The target was the Transposase IS200 like protein from Lacipirellulaceae.

Target sequence: MTPPRQHLEPTRTTWHITFGTYGTRLHGAAAPTVDRNHNQLGSPLLDPCDWRWEADRKRMNFEPRYLTSEQRVLIEASLPDICERGGWSYRTAAAQQDHVHLLVDVETAVHGEKVRRLVKRWLTQSLNPRWPLPKGAVWWAEQGSNIAVKEEAYLNRAYRYVLRQRATAAPDEA

Starting binder sequence: DEEEILDRLFDLFMEAMFNAFHSDDEYFYQQVLKFLSLQEKEILPSDVSEETKREFLSFFQMLRESIEEKLREREQ

Co-folded model of the target and the binder:
């Protein structure tokens, strides 16, 4: 079944927000990575990075956080309410074991980076009661992406892309 | 099965973008910019429709702008 056609709203900005869990997707996990501490004079960081992956793991204070199926379902169920809390218009979201995608419309004055920070904070508030973390541990990596969606063609491919990654593969149609 | 191939290409770029931003590393940003340029060269002479060409060129430009904004931020 084809998902509904998505249209850009003329008075709002649509953001494609992505962020990862703590300690996952370290350098060398599945693809070449770059280690800034080894960005040395005249030497590109092109080698497969198994040794960098090991070095990064040694520097971590806590284990990598992979989301369980139950946590992925909670995250996907929480994101519409989180968007409402922020005054934003939810389009869709998906939680994978090591990252989260969100498509959301916000007022033009609101930048996607702020949305990403608040989403991480509010998801943490939703997860902690059932899965409390050790003191000092966090759910989320510091970084992530926020892409301003300026074309309907991109919006519709991104919408389908996010839907394909949901823990709940079918829409809530019961 | 042109649309399925194009969706897979889109998915590969989304994964590449996430990995670059997640690492926040200039090398990976530059790798994605290079791949964007290569794909622009491949899509233009292809026999996909003109509408699809415009779609993907616009998509590549949006991704490029997101990376370039991040690179400018890091220089500050």
């Amino acid at each position: 079944m084809t998902p509904p056609r998505q249209h850009l709203e003329p008075t709002r900005t649509t953001w494609h927000i992505t962020f990862g869990t703590y300690g996952t997707r370290l350098h060398g996990a599945a693809a070449p990575t770059v280690d800034r501490n080894h960005n040395q004079l005249g030497s590109p960081l092109l080698d497969p990075c198994d040794w960098r992956w090991e070095a990064d793991r040694k520097r971590m204070n806590f284990e990598p956080r992979y989301l369980t199926s139950e946590q992925r379902v909670l995250i996907e169920a929480s994101l519409p309410d989180i968007c409402e809390r922020g005054g934003w218009s939810y389009r869709t979201a998906a939680a994978q074991q090591d990252h989260v995608h969100l498509l959301v419309d916000v007022e033009t004055a609101v930048h996607g980076e702020k949305v990403r920070r608040l989403v991480k904070r509010w998801l943490t508030q939703s997860l902690n009661p059932r899965w409390p973390l050790p003191k000092g541990a966090v759910w989320w990596a510091e970084q992530g992406s926020n892409i301003a969606v300026k074309e309907e063609a991109y919006l519709n491919r991104a919408y389908r892309y996010v839907l394909r990654q949901r823990a709940t593969a079918a829409p809530d149609e019961a | 099965d042109e649309e399925e191939i194009l969706d897979r290409l889109f998915d590969l770029f989304m994964e590449a973008m996430f990995n670059a931003f997640h690492s926040d590393d200039e090398y990976f940003y530059q790798q994605v910019l290079k791949f964007l340029s290569l794909q622009e060269k491949e899509i233009l002479p292809s026999d996909v429709s003109e509408e699809t060409k415009r779609e993907f060129l616009s998509f590549f430009q949006m991704l490029r702008e997101s990376i370039e904004e991040k690179l400018r931020e890091r220089e500050q």

All structures and binding outcomes below are predictions drawn from computed models, not measurements.

## Design 1: N19→M/H22→Q

When N19→M/H22→Q was introduced into the binder's first helix, the predicted complex was tighter than the starting one. Position 19 traded a hydrogen bond to the target's R25 for nonpolar contact with its L46. At position 22, histidine had lain against the target's R25 and hydrogen-bonded to the backbone of its T24; glutamine bonded to the backbone of its G20 instead. Neither substitution could be credited alone, and both were carried forward in the running best.

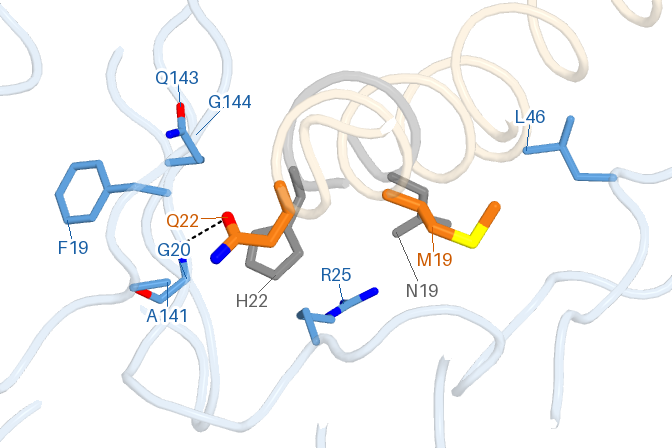
N19→M/H22→Q near the target's G20, R25 and L46, with old side chains in gray, new ones in orange and target residues in blue. Dashes in these pictures mark polar contacts in a single prediction; some don't hold up in repeat predictions, and the text doesn't count them.

## Design 2: F18→Y

The next change was F18→Y, and the outcome was a decline in predicted binding. In the first helix, phenylalanine had nestled against the target's T18, F19, R25 and H99. Tyrosine kept T18 and H99 and reached G20, but lost F19 and R25. The site probably had little use for an added hydroxyl, which is costly to bury without a partner. F18 stayed.

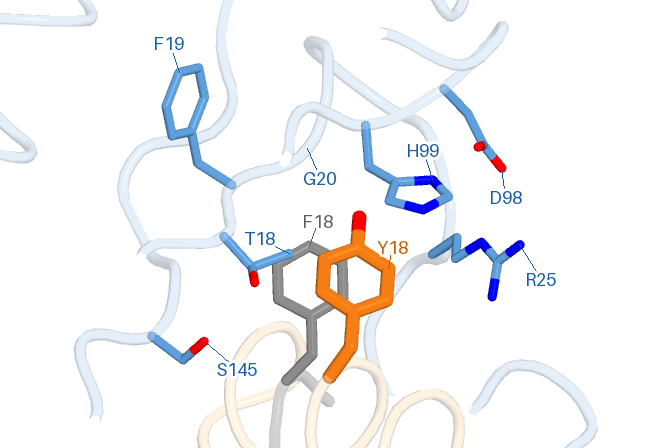
F18→Y among the target's T18, F19, G20, R25 and H99.

## Design 3: D24→Y

The D24→Y substitution greatly hurt predicted binding and was discarded. Both side chains, in the loop after the first helix, touched the target's Q143. Elsewhere, the binder's M17 lost the target's I147. A bulky ring may have disturbed a turn suited to a small polar residue, although the local contacts did not explain so large a drop.

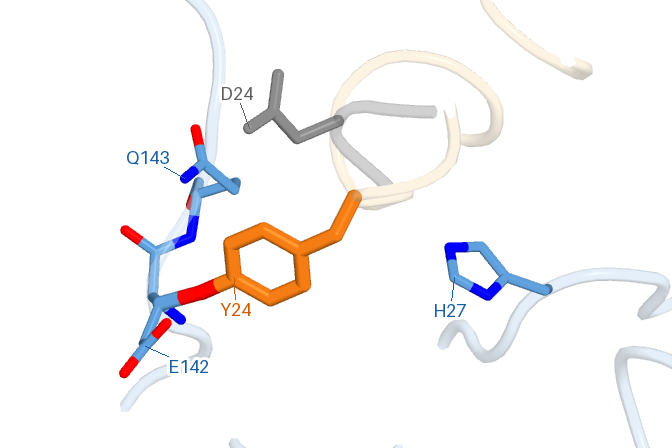
D24→Y beside the target's H27, E142 and Q143.

## Design 4: L9→W/Q31→G

The L9→W/Q31→G variant, set against the running best, was predicted to bind about equally well. In the first helix, tryptophan rested on the target's L41 as leucine had. In the second, glycine gave up glutamine's hydrogen bond to the target's D47. Either both mattered little or their effects cancelled, and neither was kept.

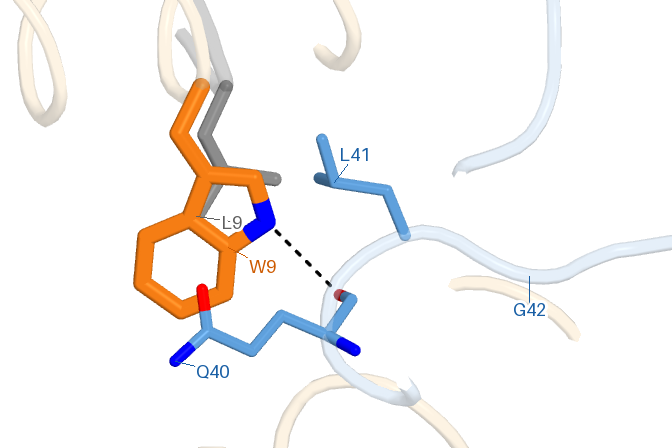
L9→W beside the target's Q40, L41 and G42.

## Design 5: D7→E

With D7→E in place, the modelled complex was essentially no different in strength. Aspartate, early in the first helix, had formed salt bridges with R157, R160 and R164 on a target helix. The longer glutamate paired only with R164, while the binder's E55 picked up R157. The exact pairing in this positive patch thus seemed flexible. D7 was retained.

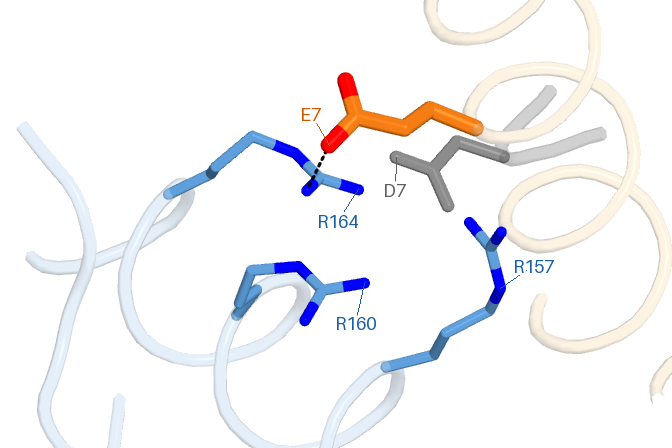
D7→E facing the target's R157, R160 and R164.

## Design 6: Q39→L

Q39→L was made in the binder's second helix, and the outcome was a steep decline in predicted binding. Glutamine had only grazed the target's L41 and S43, and leucine found no lasting partner. Such a small loss of contact did not account for the result. Q39 remained.

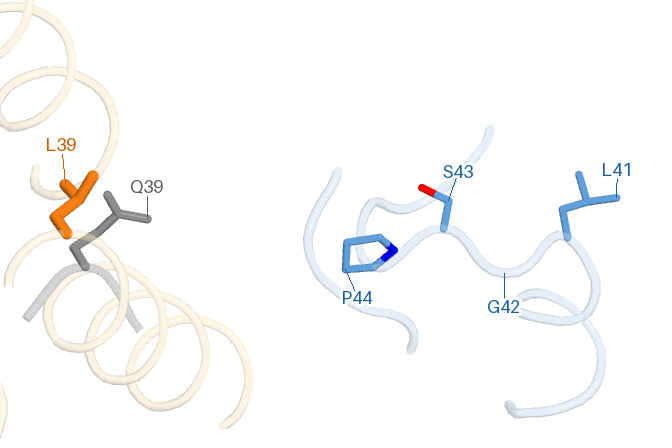
Q39→L near the target's L41, G42, S43 and P44.

## Design 7: S23→A

The S23→A substitution was neutral for predicted binding and was not adopted. At the end of the first helix, serine had leaned on the target's H27 and hydrogen-bonded to it through the binder's backbone. Alanine preserved both interactions, suggesting that the serine hydroxyl was dispensable.

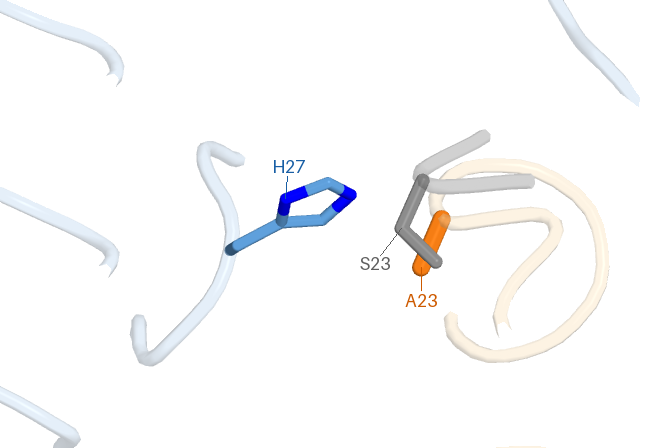
S23→A against the target's H27.

## Design 8: Q22→R/Y27→E

Compared with the running best, the Q22→R/Y27→E variant was a weaker binder in the model. Arginine replaced glutamine's hydrogen bond to the target's G20 backbone with bonds to its T24, while glutamate in the second helix lost tyrosine's contact with the target's C49. The binder shifted, and its E15 and F18 both let go of the target's R25. This comparison could not apportion the loss, and both substitutions were dropped.

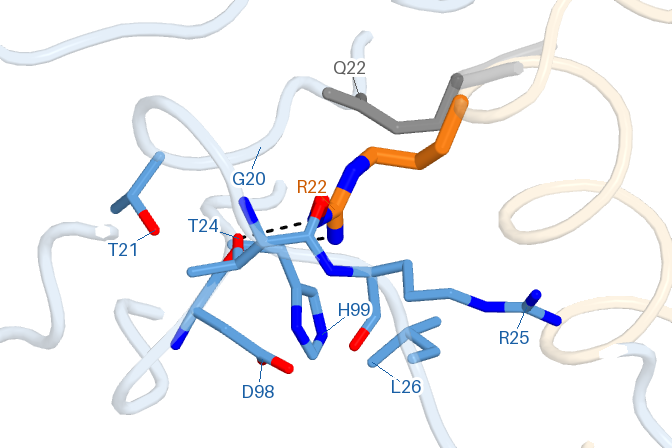
Q22→R near the target's G20, T24 and R25.

## Design 9: Q22→R

When Q22→R was introduced alone, the predicted complex was much weaker. Arginine hydrogen-bonded to the target's T21 and T24 and lay against its G20 and R25. The binder again shifted, and its F59 lost the target's A153 and R157. A long, positive side chain beside R25 plausibly cost more than the new bonds returned. Arginine was therefore sufficient to cause a decline without Y27→E, and Q22 stayed.

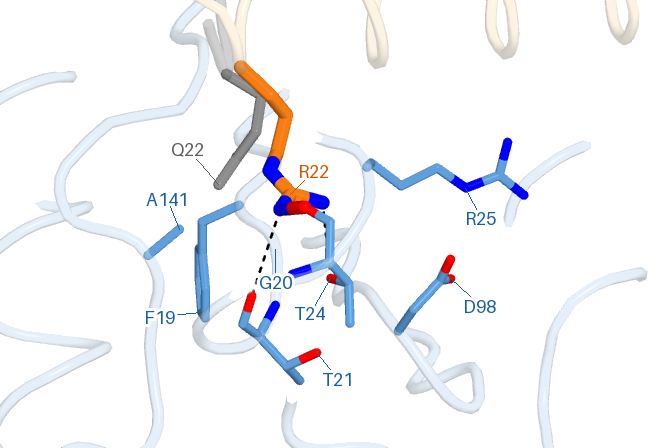
Q22→R among the target's G20, T21, T24 and R25.

## Design 10: D7→W

The binder next received D7→W, and predicted binding declined. Tryptophan spread across the target's R157, R160, Y161 and R164, but aspartate's salt bridges were gone, as was the one between the binder's D11 and R164. Since glutamate had been tolerated, the loss of charge, the added bulk or both were likely responsible. D7 was kept.

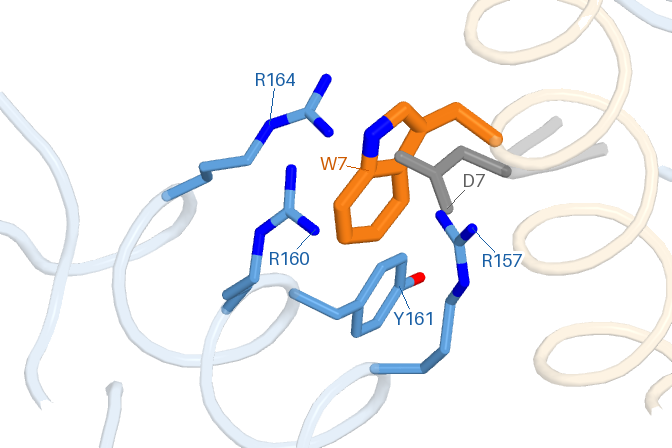
D7→W against the target's R157, R160, Y161 and R164.

## Design 11: T52→H

The T52→H substitution helped predicted binding. Threonine, in the third helix, had made no persistent contact, and histidine only brushed the target's R157. The binder's E55 gained a salt bridge to that arginine, but the same bridge had appeared in neutral and weaker designs, so the contacts left the gain largely unexplained. H52 joined M19 and Q22 in the running best.

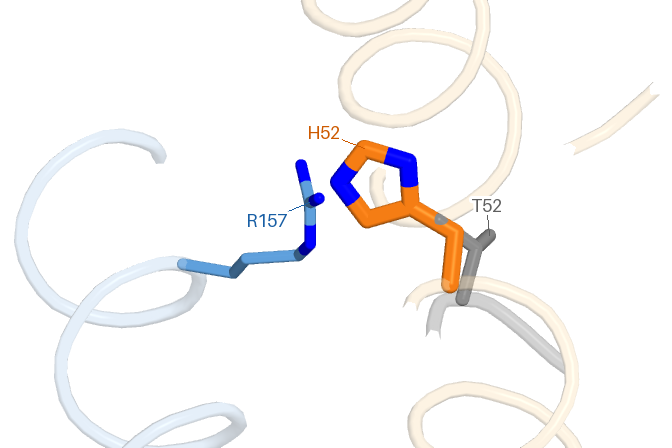
T52→H near the target's R157.

## Design 12: D1→N/F18→Y

Set against the new running best, the D1→N/F18→Y variant was predicted to bind more weakly and was not kept. Position 1 had no steady contact with the target as either residue. Tyrosine again gained the target's G20 and lost its R25, and the binder shifted, separating its S23 from the target's H27. The earlier result with F18→Y alone made tyrosine the likelier cause.

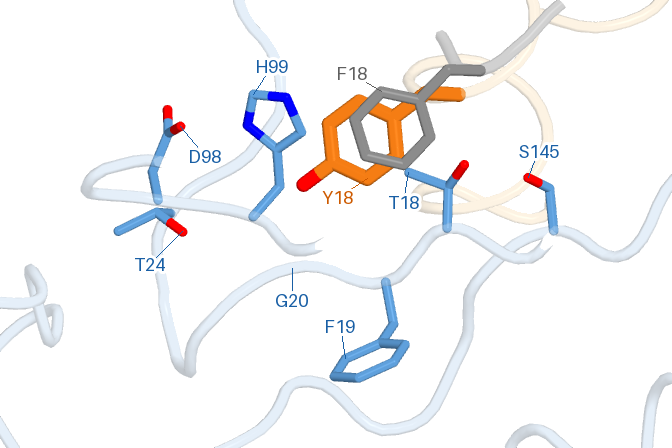
F18→Y near the target's T18, F19, G20 and H99.

## Design 13: L63→I

On introduction of L63→I, the modelled complex became far weaker. From the third helix, leucine had reached both I147 on a target strand and Y154 on a target helix; isoleucine held neither. The side chains are equal in size, but isoleucine branches closer to the backbone, so shape probably mattered more than hydrophobicity alone. L63 stayed.

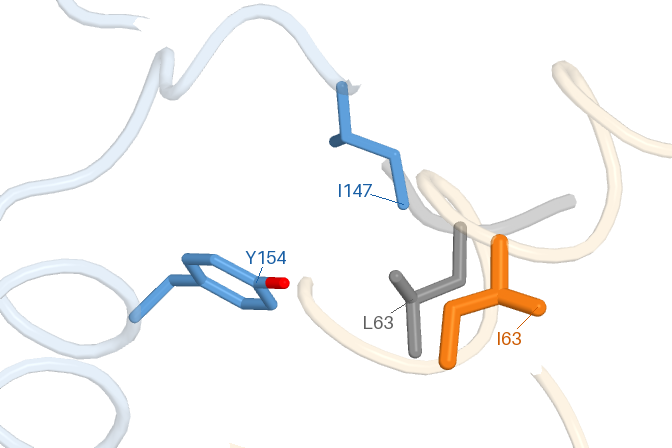
L63→I beside the target's I147 and Y154.

## Design 14: D7→T/F59→Y

The paired change D7→T/F59→Y left predicted binding about the same. Threonine lost aspartate's salt bridges and only skimmed the target's R157 and R164. In the third helix, tyrosine kept phenylalanine's contacts with the target's A153, Y154 and R157 and added hydrogen bonds to the backbone of A153 and Y154, though the binder's L63 lost its contacts. Gains may have offset losses, or a small neutral residue may simply have been tolerable at position 7. Neither substitution was carried forward.

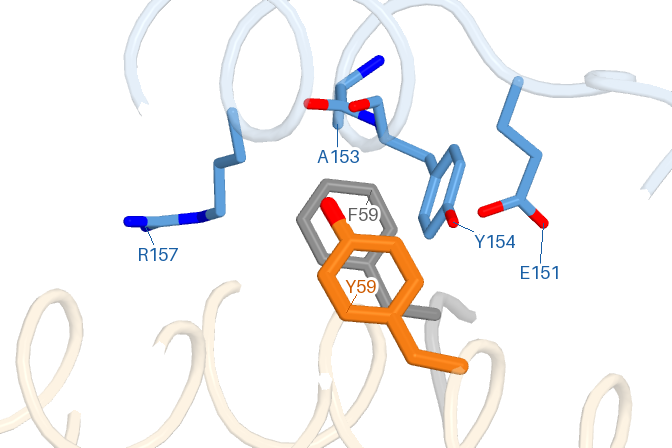
F59→Y against the target's A153, Y154 and R157.

## Design 15: M17→N/S23→G

The M17→N/S23→G substitutions hurt predicted binding and were set aside. In the first helix, asparagine exchanged methionine's nonpolar contact with the target's I147 for a hydrogen bond to its S145. Glycine lost the hold on the target's H27 that serine and alanine had shared, and merely approached its Q143. Reduced packing or a more flexible helix end could each have contributed.

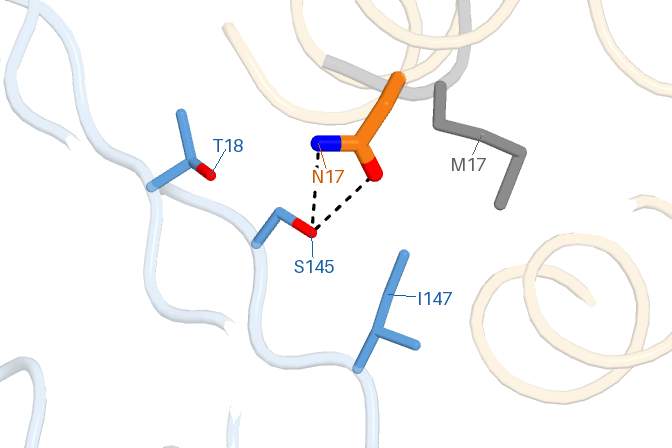
M17→N near the target's T18, S145 and I147.

## What the target favors

The best design overall was design 11, carrying N19→M/H22→Q/T52→H. It was predicted to bind better than the starting binder, with a confidently modelled interface.

Its sequence was: DEEEILDRLFDLFMEAMFMAFQSDDEYFYQQVLKFLSLQEKEILPSDVSEEHKREFLSFFQMLRESIEEKLREREQ

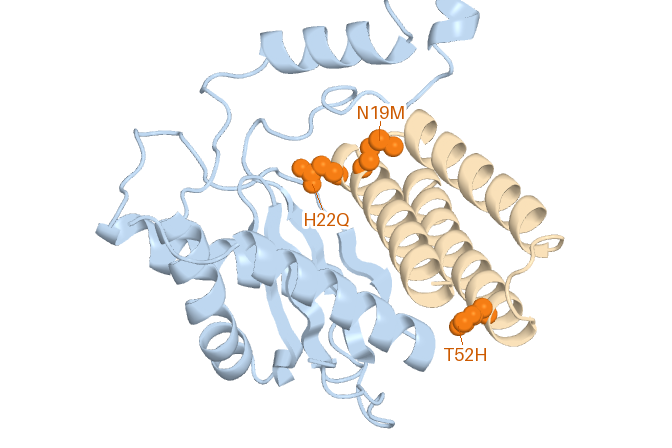
The whole final complex, with the target in pale blue, the binder in pale orange and the side chains that differ from the start as orange spheres.

The predictions favored a hydrophobic face built from the binder's first and third helices. Its F10, M14, F59, M62 and L63 gathered around the target's Y154, its M17 and L63 covered the target's I147, and its F18 sat against the target's T18, F19, R25 and H99. Shape and polarity both counted, with leucine preferred over isoleucine at 63 and phenylalanine over tyrosine at 18.

Acidic residues complemented the target's arginines. The binder's E3, D7, D11 and E55 served the patch formed by R157, R160 and R164, while its E15 paired with R25 and its D25 with R52. Position 7 accepted either acid, and threonine at least in the company of Y59. Serine or alanine suited position 23 beside the target's H27.

The models also favored M19 with Q22, and H52, although none was a firm contact in the final complex. They argued against tryptophan at 7 and the M17→N/S23→G pair, and most strongly against arginine at 22, tyrosine at 24, leucine at 39 and isoleucine at 63.